# Fitting a nanobody to a HigA antitoxin

How can a binder cover oily side chains on a protein surface without stranding the polar groups beside them? Burying hydrocarbon is favorable, but a charge or backbone amide that loses its water needs a new partner. This site on a bacterial addiction module antidote protein of the HigA family poses that problem, mixing nonpolar, acidic and basic residues across helices and a loop.

Target sequence: MTHTHPGGTIKDACLDELGLNVTDGAKVLGVTRNTLSRIVNGHSGISADMAIRLEKAGWSNADMWLRLQAAYDLAQARLHEDEIHVERYELA

Starting nanobody: QVQLVESGGGLVQAGGSLRLSCAASGFLFRLGEFAWYRQAPGKEREWVAAIRLIFDEIKYADSVKGRFTISRDNAKNTVYLQMNSLKPEDTAVYYCYVETARSYWGQGTQVTVSA

Here is the predicted structure of the unmutated complex.
């Protein structure tokens, strides 16, 4: 297990460290409680909009969050990479 | 208020070891992208090592690879630089640096390596 969902990082490294519940965190980030809850519980990924909100709150920069999401997505895709069939394209 | 406090510097003989500490406060530590820089008298500040805590990504300058090790202790909000096989050319003021939403520097700790 090499990757946790990025929403878990928001919960563990931001909300829990600051003593914020999901309702309070959502107010800080300017989103609905349901929107943040879905991310924290791993049902939604971190969008570019959310990454900017995290940055504006002072919680790292947007690039970090998007790279974290991309790393997670790639790790999940590799679990079934044997089902992805592509031939190498020969360059001139 | 963000603070980075370096410690562990001192005078050591060539071939010796020192461990530098950077105690961090005032920001969400686990989101920090930390680095050590050093500046010798009359020279420009140079990058030594970096750790991106979220990614567990570590990098070193070529001049210190194999001799220096950067690490962290999340419970203590502290980043370390273990410096082994020290040489006189490692003599410098060592600075802790962090980037989170903004960039911050520590005040520095002197490391002096005598022949």
């Amino acid at each position: 297990m090499t990757h946790t969902h990025p929403g878990g990082t928001i919960k563990d490294a931001c909300l829990d460290e600051l003593g914020l519940n999901v309702t309070d965190g959502a107010k800080v980030l300017g989103v609905t409680r349901n929107t943040l809850s879905r991310i924290v519980n791993g049902h939604s990924g971190i969008s570019a909009d959310m990454a900017i909100r995290l940055e504006k709150a002072g919680w790292s920069n947007a690039d970090m969050w998007l790279r974290l999401q991309a790393a997670y997505d790639l790790a999940q895709a590799r679990l079934h990479e044997d089902e992805i069939h592509v031939e190498r394209y020969e360059l001139a | 208020q963000v603070q980075l406090v370096e410690s562990g510097g001192g005078l050591v003989q060539a071939g010796g070891s020192l461990r530098l500490s950077c105690a961090a406060s005032g920001f969400l530590f686990r989101l920090g992208e930390f680095a050590w820089y050093r500046q010798a008298p009359g020279k420009e500040r140079e990058w030594v090592a970096a750790i991106r805590l979220i990614f567990d990504e570590i990098k070193y300058a070529d001049s210190v690879k194999g001799r220096f090790t950067i690490s962290r202790d999340n419970a203590k909000n502290t980043v370390y630089l273990q410096m082994n096989s020290l040489k006189p050319e490692d003599t410098a003021v060592y600075y802790c640096y962090v980037e989170t939403a903004r960039s911050y520097w520590g005040q520095g700790t002197q490391v002096t390596v005598s022949a």

Nothing here is measured in a lab: the structures are computed, and each effect is judged by how a prediction model rates the interface.

Numbering is sequential along each chain and follows no antibody scheme. Mutations are always in the nanobody, whose binding loops are CDR1, CDR2 and CDR3. Each variant is made from, and compared with, the best design so far, called the reference.

## CDR1 and the patch around target W59

What does L28N do to the starting design?

It gives a poorer predicted binder. L28 rests against target C14, L18 and W59, whereas the asparagine variant cannot be placed reliably. A polar amide probably suits this oily patch less well than leucine does.

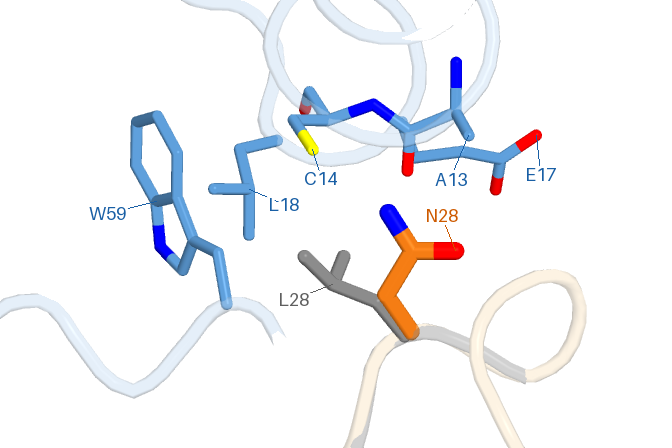
L28N is laid onto the earlier pose, with the old side chain in gray, the new one in orange, and target residues including C14, L18 and W59 in blue. Dashes in these pictures mark polar contacts in a single prediction; the text follows the consensus of the predictions, so the two can differ.

How do R30H and L31Y fare together?

The variant is a far poorer predicted binder. In the reference, R30 touches target A13, and L31 nestles among target A13, W59, S60 and W65. No trustworthy pose emerges after the change. Tyrosine may be too bulky here, but its effect cannot be separated from histidine's.

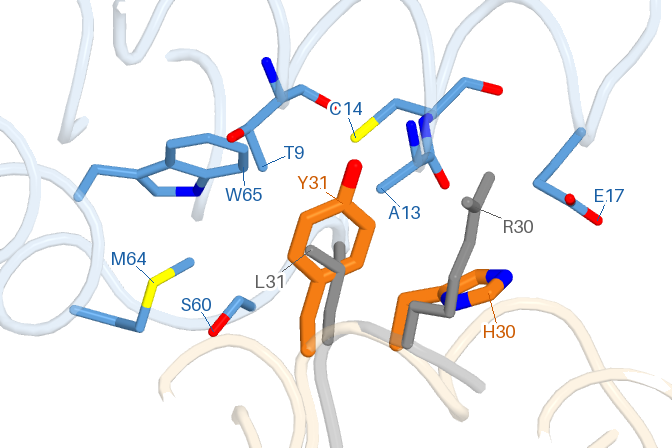
R30H and L31Y are laid onto the earlier pose near target A13, S60 and W65.

## The target's M64 helix and the loop before it

What follows from pairing E33Q with F55L?

This is a better predicted binder and becomes the reference. Position 33 trades a salt bridge with target R67 for packing against target M64, while L55 keeps phenylalanine's partners, target M64, R67 and L68. Hydrogen bonds also appear, from the L31 backbone to target S60 and from E99 and the T100 backbone to target N61. Better seating on that loop may explain the gain, though neither mutation can claim it alone.

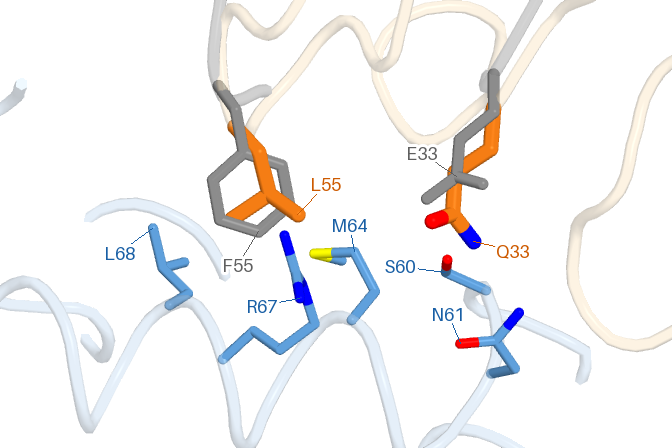
E33Q and F55L appear with target S60, N61, M64, R67 and L68.

Where does the combination R52Y, E57Q, E99Y and A101E stand?

It is a poorer predicted binder. Y52 removes a positive charge near target R67 but finds no lasting contact, and Q57 gives up a salt bridge to that arginine. Y99 leans on target N61 in place of a hydrogen bond, while E101 still touches target G58. The lost polar pairings may outweigh any relief from repulsion.

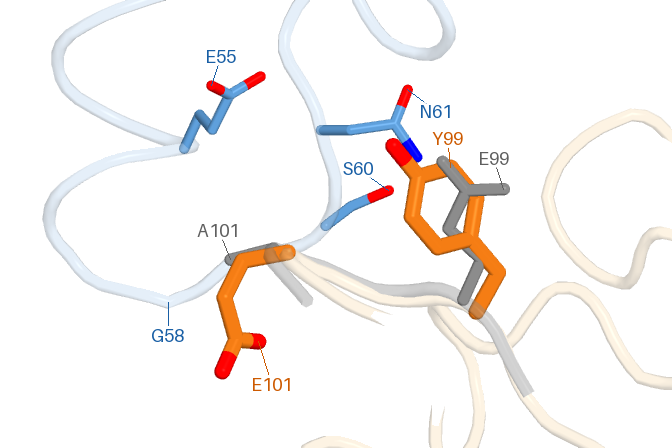
A101E and E99Y are shown beside target E55, G58, S60 and N61.

What happens with I54F and E99R?

A poorer predicted binder results. I54 touches target T9, M64 and L68, but F54 misses L68, and neighboring L55 loses target R67. R99 exchanges a hydrogen bond to target N61 for packing there and a salt bridge with target D63. Looser CDR2 packing is a plausible cost, although the mutations are not separated.

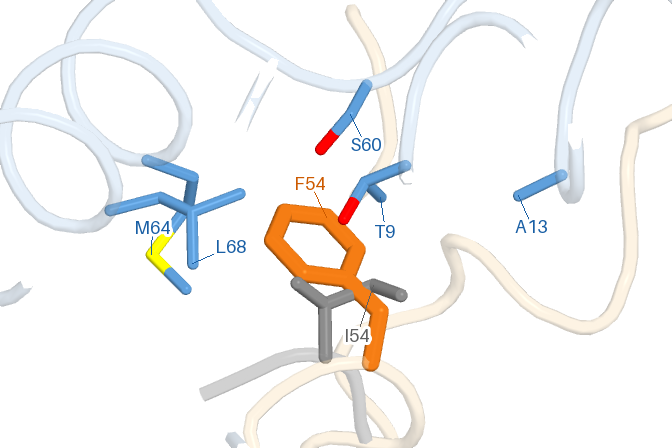
I54F is shown among target T9, M64 and L68.

How does a variant with Q33E, R52N, L55F and A101S compare?

It comes out a poorer predicted binder. E33 only grazes target M64 and R67, where Q33 packs against M64, and N52 has no stable partner. F55 and S101 keep their predecessors' contacts. Elsewhere, the L31 backbone loses its bond to target S60 and I54 leaves target T9, suggesting a less snug fit.

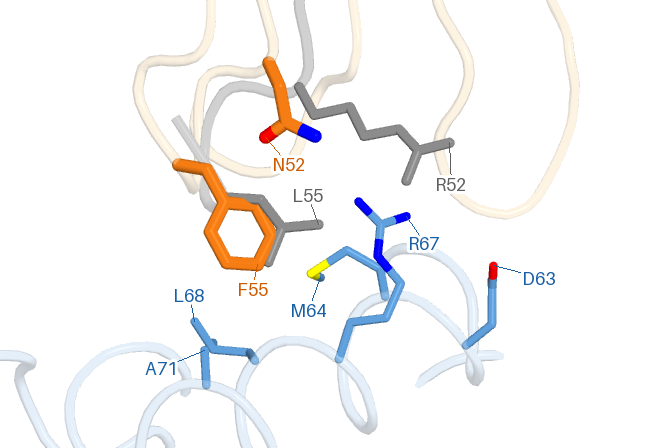
L55F and R52N are drawn with target D63, M64, R67 and L68.

What is the effect of A101G alone?

Glycine makes this design a poorer predicted binder. Alanine's packing against target G58 gives way to a backbone hydrogen bond with target S60, and T100 gains a bond to the target G58 backbone. However, E99 and T100 lose their bonds to target N61, and L31 leaves target C14. The new bonds apparently fail to repay those losses.

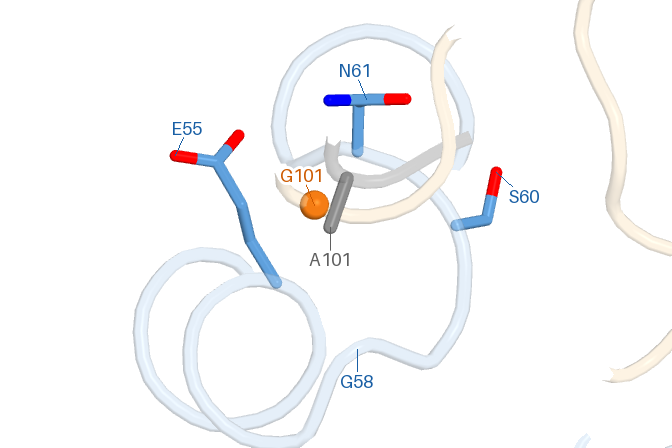
A101G appears beside target G58, S60 and N61.

## The nonpolar side chains of CDR1 and CDR2

What comes of combining L31Q, R52K, I54L and A101T?

The result is a far poorer predicted binder. In the reference, L31 touches target A13, C14, W59, S60 and W65, and I54 lies against target T9, M64 and L68. The variant's placement is too uncertain for comparison. Polar glutamine in leucine's largely nonpolar niche is one suspect, but any of the mutations could contribute.

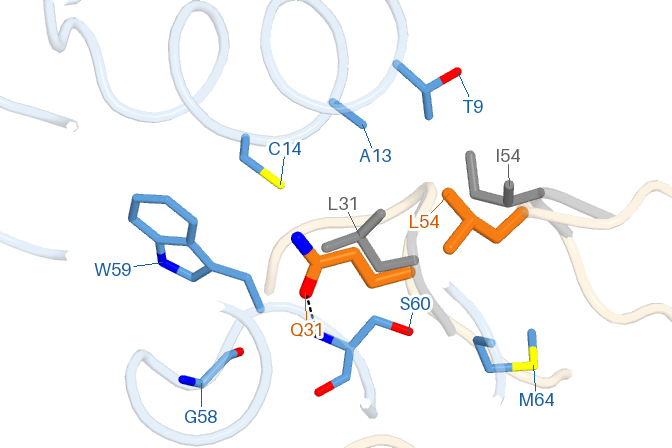
L31Q and I54L are shown with target T9, A13, C14, W59 and M64.

And what of L31I by itself?

It too is a poorer predicted binder. Isoleucine keeps most of leucine's contacts, including the backbone bond to target S60, but misses target A13, and E99 loses its bond to target N61. The side chains are isomers, so shape seems to matter here as well as oiliness.

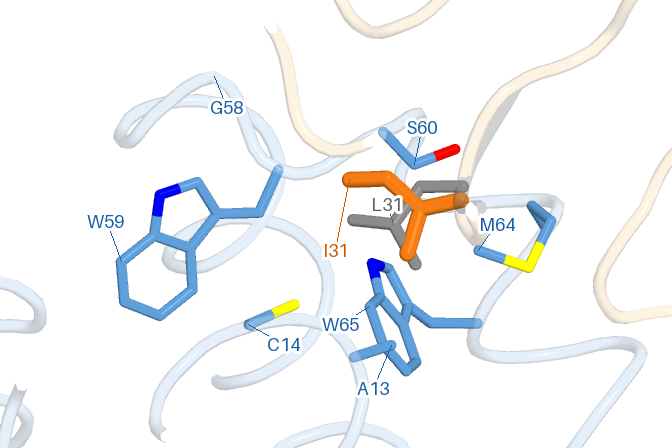
L31I sits among target A13, C14, W59, S60 and W65.

How does the design respond to L55W?

It becomes a poorer predicted binder. Tryptophan reaches the same target residues as leucine: M64, R67 and L68. Meanwhile Q33 leaves target M64, I54 leaves target T9, and L31 loses its bond to target S60. The large ring may nudge the rest of the interface out of place.

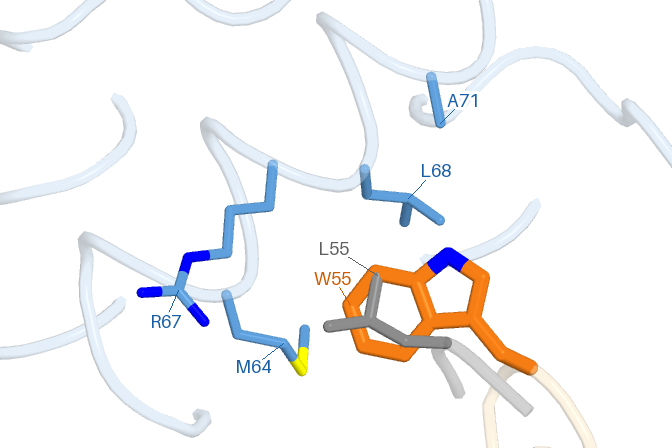
L55W is drawn against target M64, R67, L68 and A71.

What do Q33D and L55F do as a pair?

They yield a poorer predicted binder. F55 keeps leucine's partners, but the shorter, charged D33 no longer reaches target M64, and the hydrogen bonds to target S60 and N61 disappear. This hints that neutral glutamine suits position 33 better than an acid, though each such comparison also changes position 55.

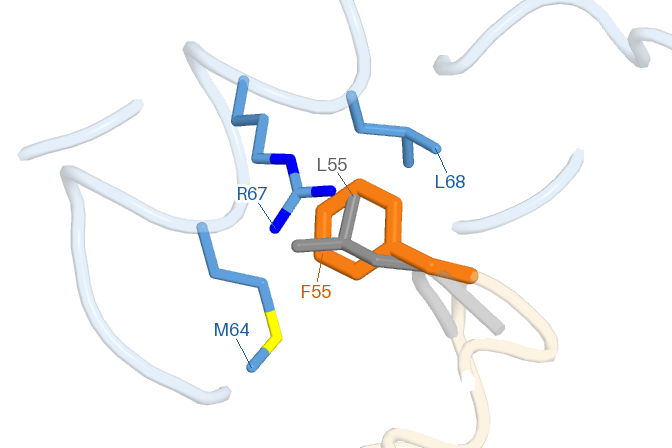
L55F is shown with target M64, R67 and L68.

What happens when R52N, I54F, L55F and A101G come together?

They make a better predicted binder, which becomes the reference. F54 gives up isoleucine's contact with target T9 but adds target S60 and W65 to M64 and L68. F55 keeps leucine's partners, and N52, only brushing the target, removes a like charge near target R67. The G101 backbone bonds to target S60 and N61, the E99 backbone to N61, and T100 to target G58. CDR1 cedes some packing against target A13, C14 and W59.

Each of these mutations has already appeared in a poorer predicted binder, so their value seems to depend on their neighbors.

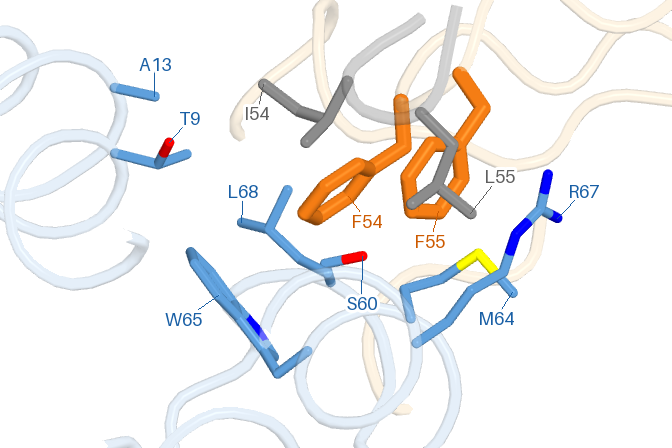
I54F and L55F appear with target S60, M64, W65, R67 and L68.

## From target L18 across to R67

What does L28V do to this reference?

It makes a far poorer predicted binder. Leucine spans target C14, E17, L18 and W59, while valine reaches only L18. F54 also slips off target S60 and W65, and a new salt bridge from R30 to target E17 does not compensate. Valine is nonpolar but probably too short.

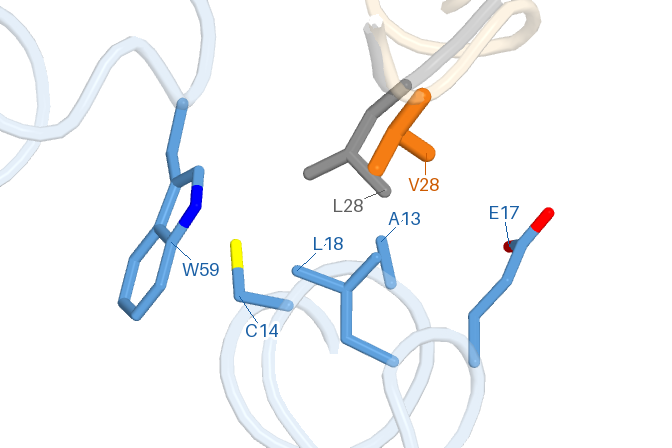
L28V is shown beside target C14, E17, L18 and W59.

How does N52D fare?

The aspartate variant is a far poorer predicted binder. N52 skims target M64 and R67, whereas D52 skims only M64 and forms no salt bridge with the arginine. L28 also loses target E17. These small contact changes do not explain so large a drop.

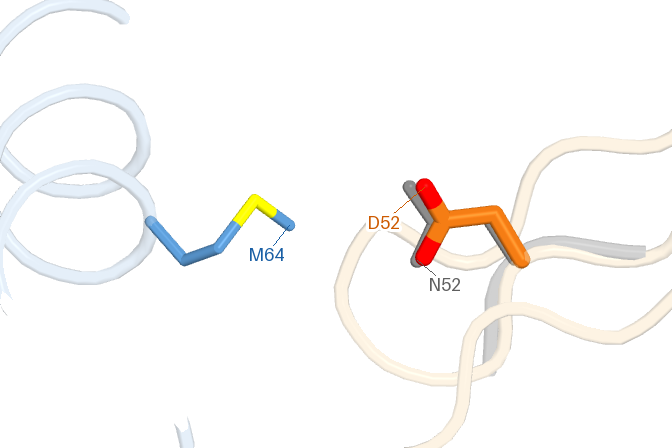
N52D is shown near target M64, with the old binder laid onto the new pose.

What is the outcome of L28R, F54E, E57K and G101L?

Together they give a far poorer predicted binder. The pose shifts: L101 takes over L28's patch on target C14, E17, L18 and W59, and R28 moves to target D12. E54 retains only target M64, K57 loses the salt bridge to target R67, and glycine's backbone bonds vanish. New polar contacts with target D12 and E17 seem a poor exchange, though no single mutation can be blamed.

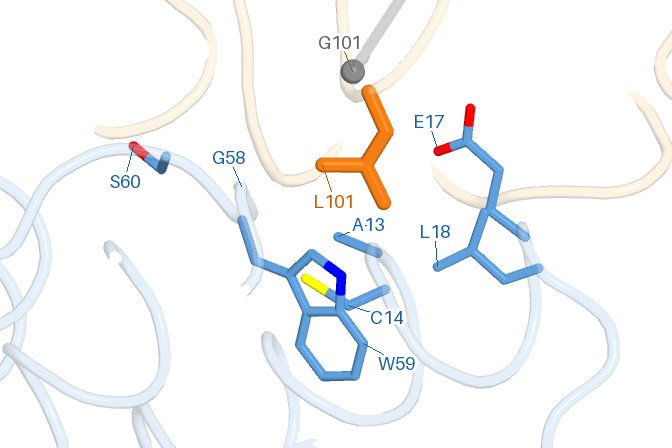
G101L is shown with target C14, E17, L18 and W59, with the old binder laid onto the new pose.

## Position 54 and the surface around target W65

What happens on returning to isoleucine with F54I?

The design becomes a far poorer predicted binder. Isoleucine holds target M64 and L68 but loses S60 and W65. This single mutation shows that phenylalanine matters in the current setting, probably because its broad ring reaches farther across the surface.

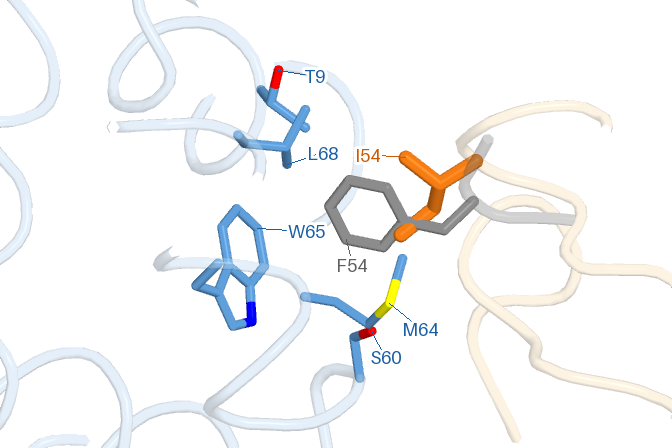
F54I is drawn among target S60, M64, W65 and L68.

How does F54A compare with the reference?

Alanine also gives a far poorer predicted binder. Of the ring's partners only target M64 remains, and new contacts from R30 to target D12 and A13 do not make up for it. A methyl group presumably leaves too much nonpolar surface uncovered.

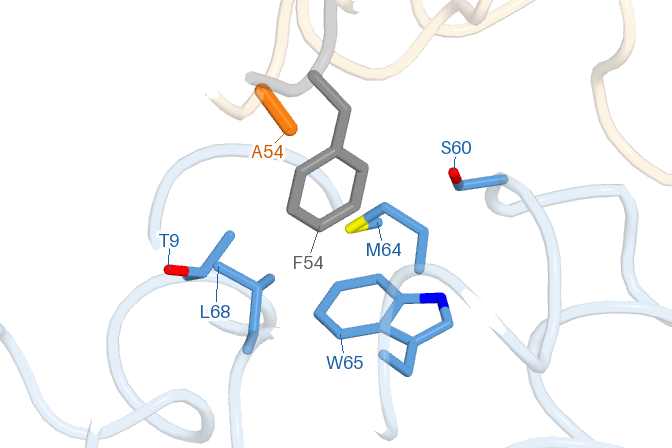
F54A appears with target S60, M64, W65 and L68.

## The acidic flanks at target E17 and D63

What results from L28R with E99P?

This pair produces a far poorer predicted binder. R28 loses target C14 but keeps L18 and W59, forms a salt bridge with target E17, and hydrogen bonds to the target backbone at A13 and G58. P99 preserves the backbone bond to target N61, yet T100 and G101 lose their bonds to target G58 and S60, respectively. Either a charge on the oily patch or proline's constraint on CDR3 could be responsible.

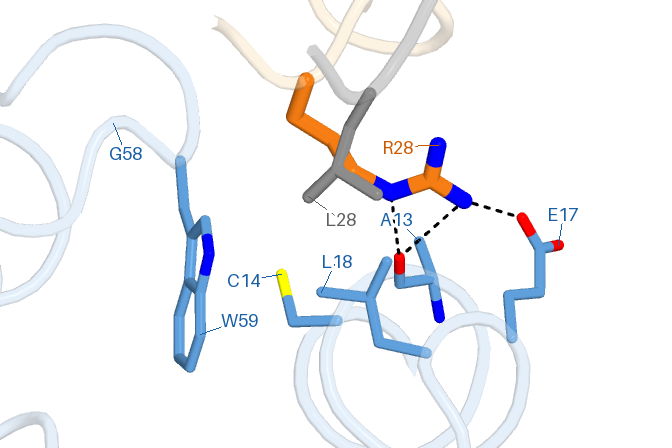
L28R is shown beside target A13, E17, L18, G58 and W59.

What does E99R do on its own?

It gives a better predicted binder and is kept. Where E99 offers a backbone hydrogen bond to target N61, R99 lies against N61 and forms a salt bridge with target D63. Matching that acid with a positive charge is the likely benefit. The same bridge forms in the earlier, poorer variant with I54F, so it cannot guarantee a gain.

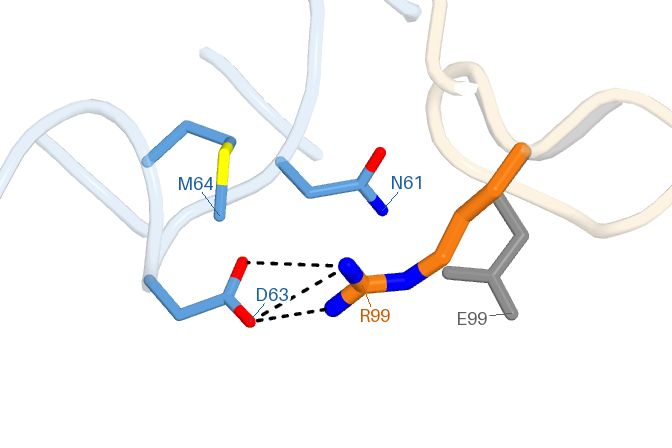
E99R is drawn with target N61, D63 and M64.

## The whole interface

The best design overall carries E33Q, R52N, I54F, E99R and A101G, with position 55 back at phenylalanine. It is a far better predicted binder than the start, and its interface is modelled with confidence.

Final nanobody: QVQLVESGGGLVQAGGSLRLSCAASGFLFRLGQFAWYRQAPGKEREWVAAINLFFDEIKYADSVKGRFTISRDNAKNTVYLQMNSLKPEDTAVYYCYVRTGRSYWGQGTQVTVSA

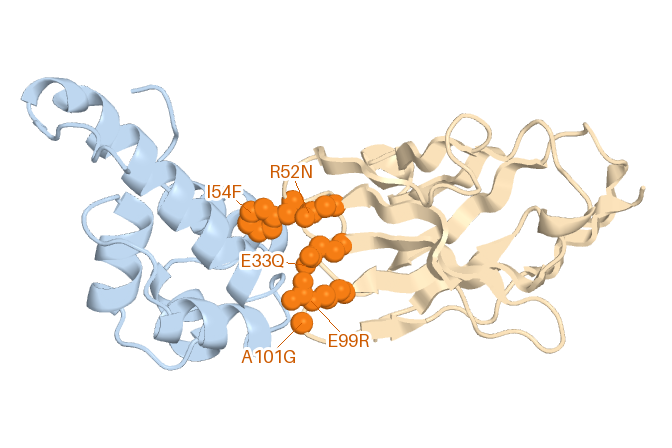
The final complex shows the target in pale blue and the binder in pale orange, with side chains that differ from the start as orange spheres.

The predictions favor nonpolar side chains of particular shapes. Leucine at binder position 28 covers target C14, L18 and W59, and leucine at 31 fits beside target A13 and S60. Phenylalanine at 54 spans target S60, M64, W65 and L68, an advantage seen in the company of N52, F55 and G101. At 55, either phenylalanine or leucine covers target M64, R67 and L68.

Around this core, they favor neutral amides at 33 and 52, glutamate at 57 facing target R67, and arginine at 99 facing target D63. Binder T100 and G101 hydrogen bond to the target loop from G58 to N61. Support for Q33, E57 and G101 comes only from combined mutations, and glycine introduced alone is unfavorable.

They disfavor a shorter or polar side chain at 28, isoleucine at 31, aspartate at 52, a smaller replacement for the seated F54, and tryptophan at 55. Changes that disturb the hydrogen bonds to the target loop also tend to give poorer predicted binders, even when they add salt bridges elsewhere.